Substitutions in an antibody Fv modelled against the copper chaperone CopZ

The starting design is an antibody Fv whose heavy-chain and light-chain loops sit against the helices and neighbouring loops of CopZ, a copper chaperone from Bacillaceae.

Target: MELTLEVNGMSCEKCRESVKDALQTLEGVHGVEVLLESGKVHIAYDEAYVSKGLMKEAVRAQGYEAVG

Starting design: VH: QVQLLESGGKLVKPGGSLRLSCAASGFTFSDYWMIWIRQAPGKGLEWISYINRGGNLTIYADSLMGRFTISRDNAKNSLYLQMNSLRTEDTAVYYCARRGPPSFDSSGNYLFSVHWGQGTLVTVSS VL: DIVMTQSPLSLPVTPGEPASISCRSSQSLVTVVGLNQLEWYLQKPGQSPQLLIYLASNRASGVPDRFSGSGSGTDFTLKISRVEAEDAGVYYCMQSYSDKDTFGGGTKVEIK

The predicted pose of the binder on its target:
């Protein structure tokens, strides 16, 4: 499964890496790509292990708003 | 039984160089951001640097003036701090610490942790 | 850099009495989602620091419920409802909001 989130507040390199790492620690997430130009995050995941809601909460816990 | 063990602290003359190591065990080292923090004798805590999981992001305190380099070797479960052009004000106990990663419990509560090593003393003196 | 200012610098406490420690930041620590990126640490005599509180108010695993954190924006407080002998040590606040972490100067809690 693939999901694209728009992440608000992610304007720095620390911000990008924090979001990427938080998503990558979720069981079932296989890949995370951050698109610097647009602030979008592409996520490849297994829906049997992780939900869209949990991925959005992981981003929120880093201090950023996730829309998608 | 998370363990972080710093080593390499010793007496060094001003202008010298020293490499500190932090050996990690009891956890998956490559999942964690790593941090160096120091504490001068009788003084407070000072953050020095962090490095992300893959080592592609490193950030340093301005007070270091570019003299220190953080690195990691995930295959060896080891964190390093290369210190150059040492000054007497660099005298401190140096701690490594692991930060995160974030997790959620079975009730959906956000969990976060930081674990510190025991420290290694660096003395910079003539 | 964000400056973190703690008060008091020293806090003598009788066991069983409450304690309150203040931390102020030179800039707001609130993110766009309303989370405060402020942590509290305790360094007991002769020991490495340990995390007590994260996100201003969440207790770390194993931390007794007599410890509580509160505050938002630039003003934060750590409270100990009933101080015990093992609570002696130096308490530090730390911000993780900016790219560069900074600690407060510390508050030494002494048992009278």
């Amino acid at each position: 499964m693939e999901l694209t989130l728009e992440v608000n507040g992610m304007s720095c390199e620390k911000c990008r890496e924090s979001v990427k790492d938080a998503l990558q620690t979720l069981e079932g997430v296989h890949g995370v790509e951050v698109l610097l130009e647009s602030g979008k995050v592409h996520i490849a995941y297994d829906e049997a292990y992780v939900s869209k809601g949990l991925m959005k909460e992981a981003v929120r816990a880093q201090g950023y708003e996730a829309v998608g | 039984q998370v363990q972080l063990l710093e080593s390499g602290g010793k007496l060094v003359k001003p202008g010298g160089s020293l490499r500190l190591s932090c050996a990690a065990s009891g956890f998956t080292f490559s999942d964690y951001w790593m941090i160096w923090i120091r504490q001068a004798p009788g003084k407070g805590l000072e953050w020095i640097s962090y490095i992300n999981r893959g080592g592609n992001l490193t950030i340093y305190a301005d007070s270091l003036m570019g003299r220190f380099t953080i690195s990691r070797d995930n295959a060896k479960n080891s964190l390093y701090l290369q210190m150059n052009s040492l000054r007497t004000e660099d005298t401190a106990v140096y701690y490594c610490a692991r930060r995160g990663p974030p997790s959620f419990d079975s009730s959906g509560n956000y969990l976060f942790s930081v674990h510190w090593g025991q420290g290694t003393l660096v003395t910079v003196s003539s | 850099d964000i400056v973190m200012t703690q008060s008091p610098l020293s806090l003598p406490v009788t066991p069983g009495e409450p304690a309150s420690i203040s931390c102020r930041s030179s800039q707001s620590l609130v993110t766009v989602v309303g989370l405060n990126q402020l942590e509290w640490y305790l360094q007991k005599p002769g020991q490495s620091p340990q995390l007590l509180i994260y996100l201003a108010s969440n207790r770390a695993s194993g931390v007794p419920d007599r410890f509580s954190g509160s505050g938002s924006g630039t003003d934060f407080t750590l409270k100990i409802s009933r101080v015990e002998a093992e609570d002696a040590g130096v308490y530090y606040c730390m911000q993780s909001y900016s790219d560069k972490d900074t600690f407060g100067g510390g508050t030494k809690v002494e048992i009278k």

Numbering runs sequentially along each chain, and residues without a chain label belong to the target. Heavy-chain CDR-H1 and CDR-H2 face the helix bearing K14, E17 and D21, while light-chain CDR-L3 also reaches K14. CDR-H3 extends to the helix bearing E57 and A61, and CDR-L1 lies along R60 to E65. Every structure and outcome here is computed, and nothing has been measured in a lab.

1. Q: What does light-chain D99G, in CDR-L3, do? A: It ranks about level with the starting design and is not kept. The aspartate only grazes C12 and K14, and glycine makes no lasting contact. The Fv settles into a different pose, with no predicted benefit.

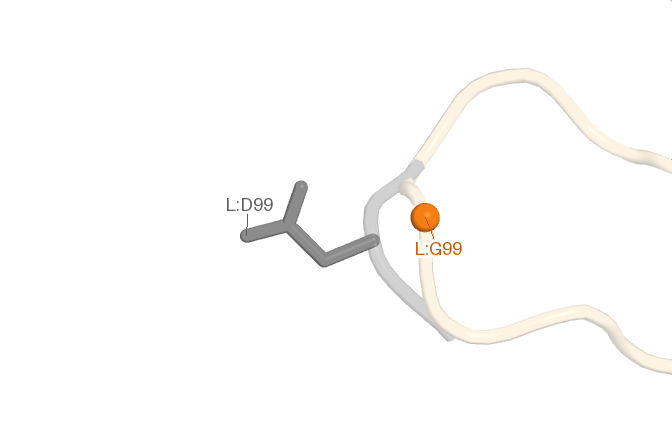
Light-chain D99G, with the old binder laid onto the new pose; close-ups show old side chains gray, new ones orange and target residues blue, though none is near enough to draw here. Only one of the repeated predictions is pictured each time, with dashes for its possible hydrogen bonds; some don't hold up in repeat predictions, and the text doesn't count them.

2. Q: How does heavy-chain Y110E, in CDR-H3, fare? A: Predicted binding is weaker, so the starting design stays. Tyrosine rests against A61, whereas the glutamate variant cannot be placed reliably. A charge probably suits alanine's nonpolar methyl group poorly.

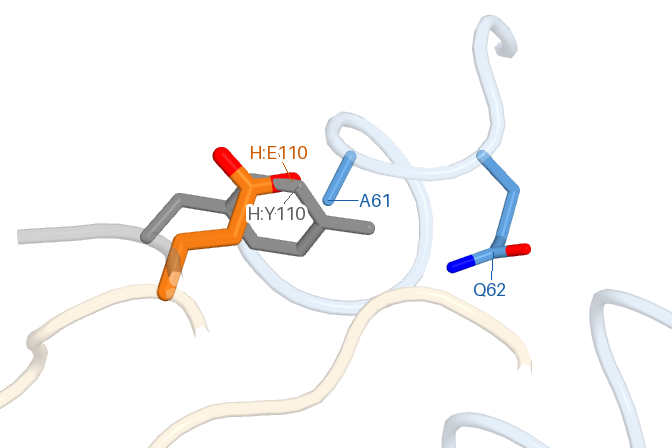
Heavy-chain Y110E, with target A61 and Q62.

3. Q: What follows from heavy-chain W33N, in CDR-H1? A: The ranking hardly moves, and tryptophan stays. Asparagine keeps the hydrogen bond to D21 but gives up the ring's packing against K14, E17 and D21. Light-chain S96 and S98 lose their backbone bonds to K14. New contacts may compensate: heavy-chain N52 and I59 lean on E17 and K14, and light-chain D99 bonds to the E13 backbone.

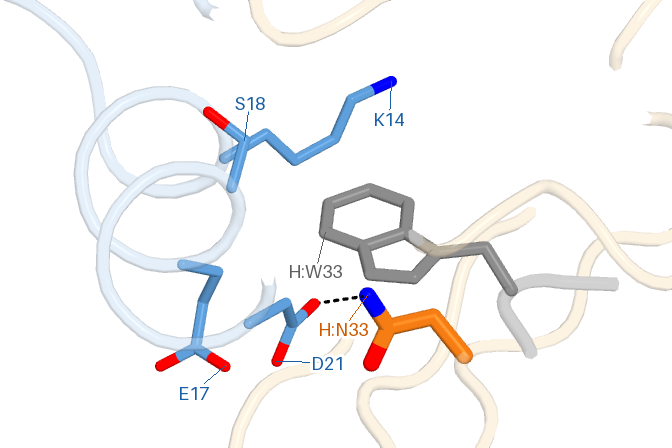
Heavy-chain W33N, with target K14, E17, S18 and D21.

4. Q: What about heavy-chain Y110I? A: It scores above the start and becomes the best design so far. Isoleucine keeps the contact with A61, and heavy-chain P102 now meets Q62. A compact nonpolar side chain may let the loop sit more snugly on this helix.

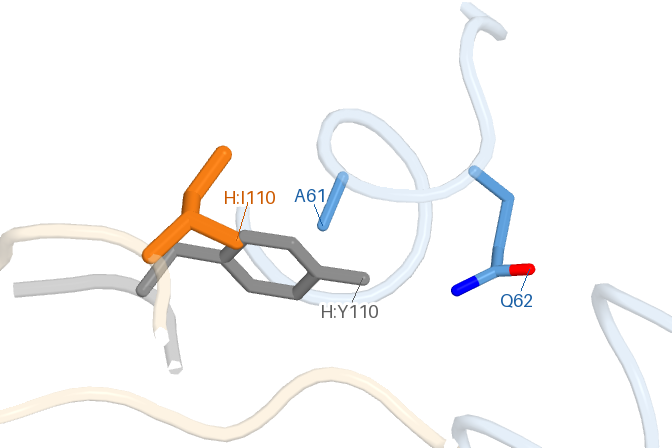
Heavy-chain Y110I, with target A61 and Q62.

5. Q: How does heavy-chain F104L, also in CDR-H3, compare? A: Predicted binding is stronger, and the substitution is carried forward. Phenylalanine touches L54, E57, A58 and A61, but leucine touches only E57. Light-chain V32 gains Y64 while heavy-chain P101 leaves T25. These contacts do not readily explain the improvement.

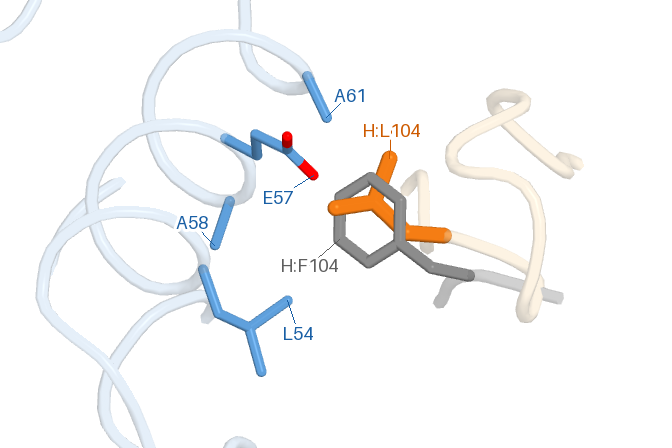
Heavy-chain F104L, with target L54, E57, A58 and A61.

6. Q: What does light-chain V32I, in CDR-L1, do? A: It scores about the same as the best design so far and is set aside. The longer side chain keeps Y64 and trades G9 for N8, while heavy-chain L104 gains A58 and heavy-chain P102 loses A61. The extra carbon seems merely to redistribute the packing.

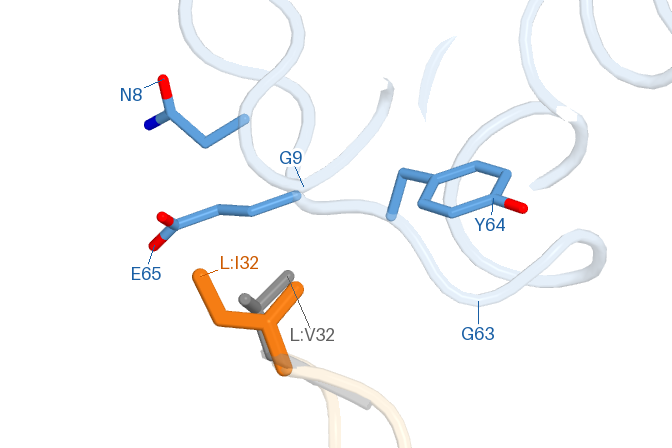
Light-chain V32I, with target N8, G9, G63, Y64 and E65.

7. Q: What comes of light-chain S98Y, in CDR-L3? A: Predicted binding is essentially unchanged, so serine stays. Both residues hydrogen-bond to K14 through their own backbone, which may be why the side chain matters little. The added ring finds no target partner.

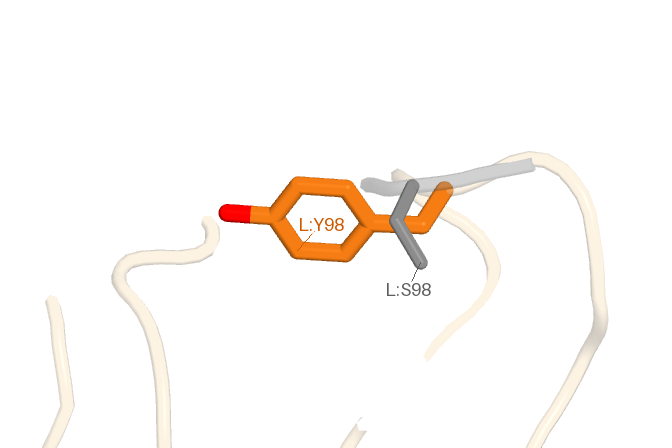
Light-chain S98Y, with no target residue near enough to draw.

8. Q: How does light-chain T31P, in CDR-L1, fare? A: It ranks lower and is dropped. Threonine hydrogen-bonds to the G63 backbone, while proline, which has no donor, lies against G9 and Y64 instead. Light-chain V32 loses Y64 and light-chain V33 loses R60 and G63, suggesting that threonine helps seat the whole loop.

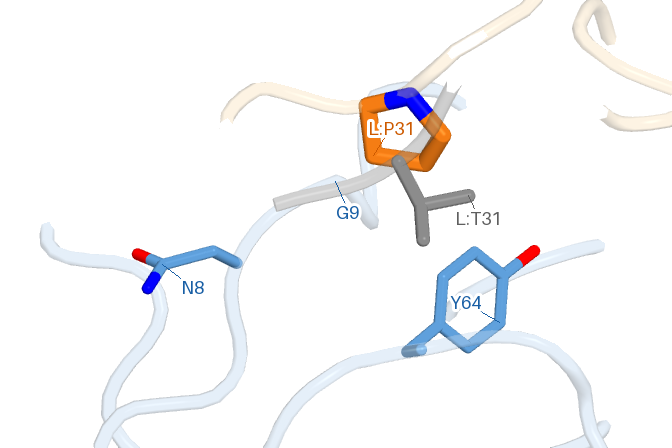
Light-chain T31P, with the old binder laid onto the new pose, and target N8, G9 and Y64.

9. Q: What happens with heavy-chain I110P? A: This variant is expected to be a weaker binder, so isoleucine stays. Proline still touches A61, but heavy-chain P102 loses that contact, while heavy-chain L104 gains A58. Nonpolar character alone appears insufficient, perhaps because proline constrains the loop's backbone.

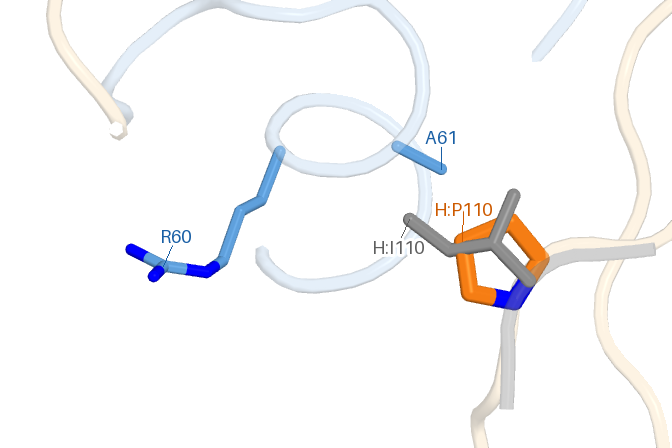
Heavy-chain I110P, with target R60 and A61.

10. Q: What is the effect of light-chain V33D, in CDR-L1? A: It scores below the best design so far and is not kept. Aspartate retains valine's contacts with R60, G63 and Y64 but loses E65. It forms no salt bridge with R60, and its charge may be unwelcome near E65.

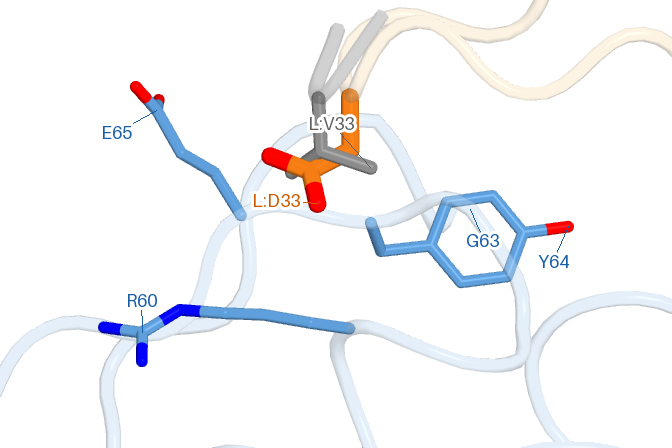
Light-chain V33D, with target R60, G63, Y64 and E65.

11. Q: How does heavy-chain P102A, in CDR-H3, compare? A: The two rank about equally, and proline stays. Alanine gives up the packing against A61 and Q62 but preserves the hydrogen bond from its own backbone to Q62. The ring's contacts seem dispensable.

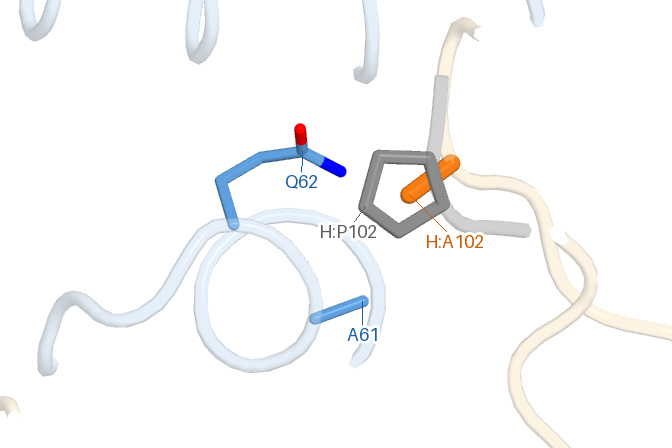
Heavy-chain P102A, with target A61 and Q62.

12. Q: What does heavy-chain Y50R, in CDR-H2, do? A: Predicted binding is much weaker, and the substitution is discarded. Tyrosine lies against K14, whereas arginine holds no lasting contact and the pose shifts. Lysine probably favors an aromatic face over another positive charge.

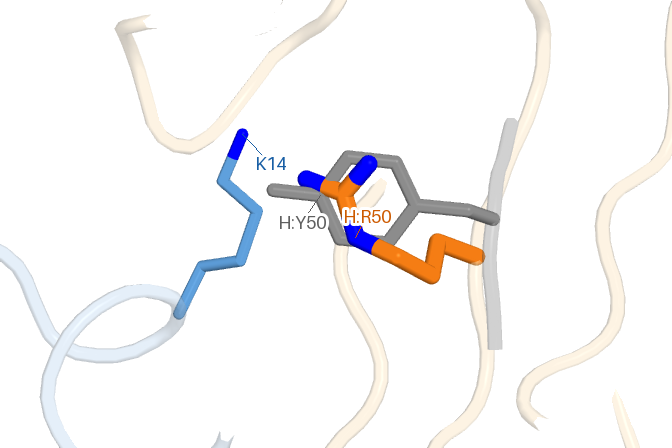
Heavy-chain Y50R, with target K14.

13. Q: What about light-chain V33L? A: It ranks lower, so valine stays. Leucine touches the same residues, R60, G63, Y64 and E65. Light-chain V32 loses Y64, but light-chain L35 gains G63 and heavy-chain L104 gains A61, so the contacts offer no clear explanation.

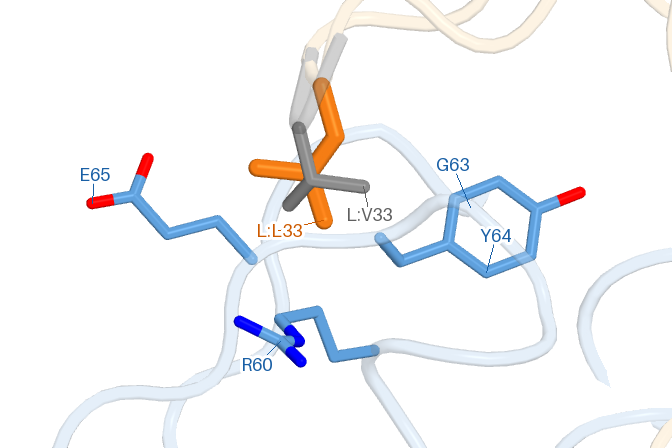
Light-chain V33L, with target R60, G63, Y64 and E65.

14. Q: How do heavy-chain I110P and light-chain D101A, in CDR-L3, fare together? A: The pair scores far below the best design so far and is dropped. Isoleucine's contact with A61 and aspartate's salt bridge with K14 give way to a complex too uncertain to interpret. Heavy-chain I110P alone costs less, so losing the salt bridge probably adds to the damage.

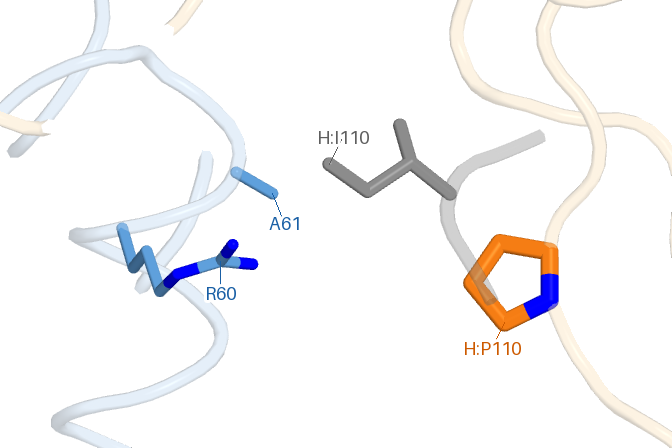
Heavy-chain I110P, with the variant laid onto the earlier design's pose, and target R60 and A61.

15. Q: What comes of combining light-chain V32T and V33Y? A: Predicted binding is stronger, and both enter the best design so far. Where valine only touches G9 and Y64, threonine hydrogen-bonds to the backbones of N8 and E65 and rests against N8 and G9. Tyrosine keeps its predecessor's contacts with R60, G63, Y64 and E65. Both new residues also bond backbone to backbone with G63. This polar network may anchor the loop, but neither substitution can be credited alone.

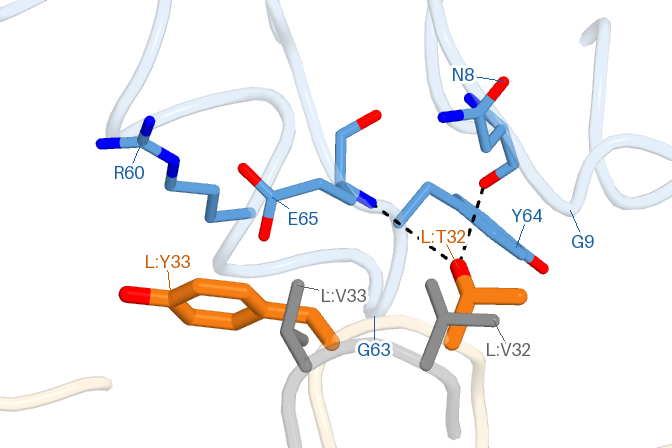
Light-chain V32T and V33Y, with target N8, G9, R60, G63, Y64 and E65.

16. Q: How do light-chain Y33E and S96Q, in CDR-L1 and CDR-L3, compare? A: The pair ranks far lower, and neither is kept. Glutamate preserves the G63 backbone bond but loses E65, as aspartate does here. Glutamine bonds to K14 through its side chain, replacing serine's backbone bond. Repulsion from E65 is plausible, though the two effects cannot be separated.

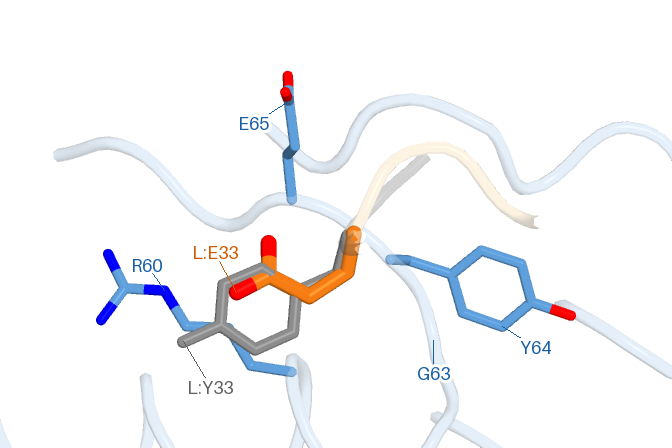
Light-chain Y33E, with target R60, G63, Y64 and E65.

17. Q: What happens with heavy-chain W33Y? A: It is expected to be a stronger binder and is carried forward. Tryptophan lies against K14 and E17 and hydrogen-bonds to D21. Tyrosine keeps that bond, leans on D21 and adds a bond to the E17 backbone. Neighbouring contacts rearrange much as with asparagine, which brings no gain, so tyrosine's ring and extra bond may make the difference.

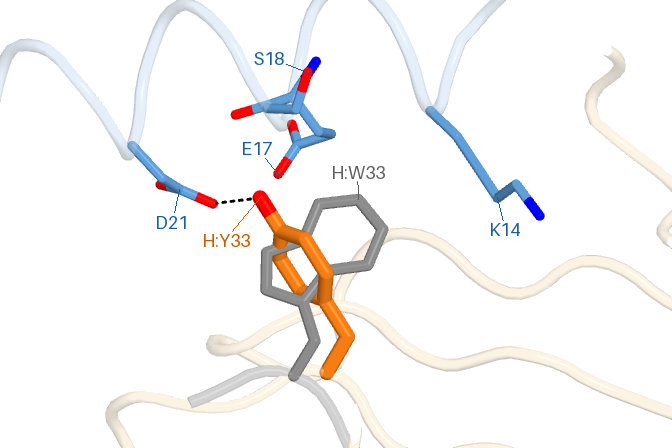
Heavy-chain W33Y, with target K14, E17, S18 and D21.

18. Q: What does heavy-chain Y50L do? A: Predicted binding is far weaker, so tyrosine stays. With leucine replacing the ring beside K14, no reliable placement emerges. Since an uncharged replacement fares badly too, the aromatic ring itself probably matters.

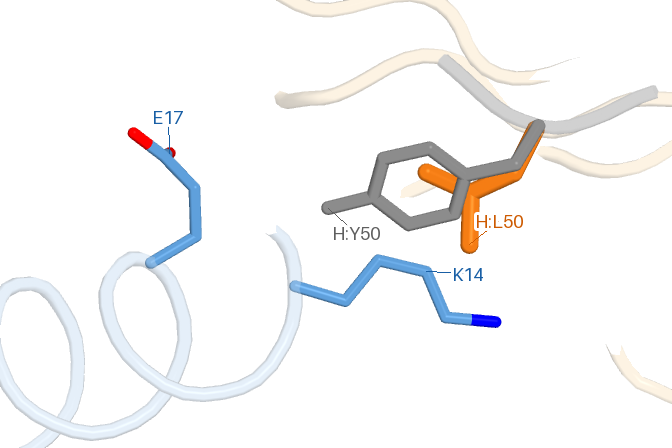
Heavy-chain Y50L, with the variant laid onto the earlier design's pose, and target K14 and E17.

The best design overall comes from trial 17 and carries heavy-chain W33Y, F104L and Y110I with light-chain V32T and V33Y. It ranks far above the start, and its interface is confidently predicted.

Final design: VH: QVQLLESGGKLVKPGGSLRLSCAASGFTFSDYYMIWIRQAPGKGLEWISYINRGGNLTIYADSLMGRFTISRDNAKNSLYLQMNSLRTEDTAVYYCARRGPPSLDSSGNILFSVHWGQGTLVTVSS VL: DIVMTQSPLSLPVTPGEPASISCRSSQSLVTTYGLNQLEWYLQKPGQSPQLLIYLASNRASGVPDRFSGSGSGTDFTLKISRVEAEDAGVYYCMQSYSDKDTFGGGTKVEIK

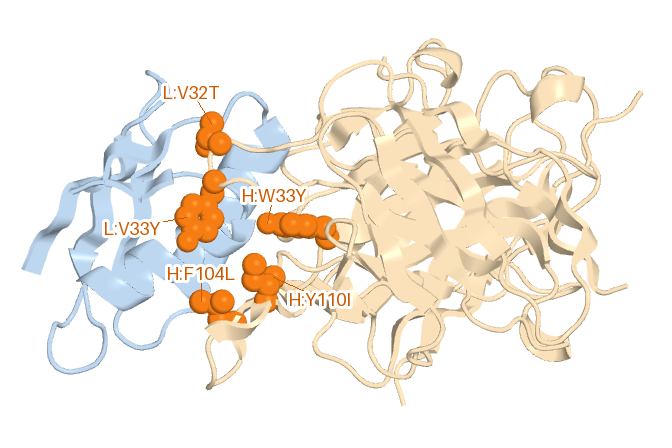
The whole final complex, with the target pale blue, the binder pale orange and side chains that differ from the start as orange spheres.

Against CopZ, the predictions favor holding K14 with an aromatic ring at heavy-chain 50 and, probably, an acidic partner at light-chain 101. Along the same helix, they favor tyrosine at heavy-chain 33, bonding to E17 and D21 alongside heavy-chain N52 and R53. Near E57 and A61, they prefer medium-sized nonpolar side chains: leucine at heavy-chain 104 and isoleucine at heavy-chain 110. The exposed backbone of N8, G63 and E65 suits hydrogen-bonding partners, supplied by light-chain T31 and the T32 and Y33 pair.

The predictions disfavor arginine or leucine at heavy-chain 50, glutamate or proline at heavy-chain 110, proline at light-chain 31, and leucine or acidic residues at light-chain 33. Heavy-chain 102 and light-chain 98, which bond through their backbones, appear more forgiving of side-chain changes.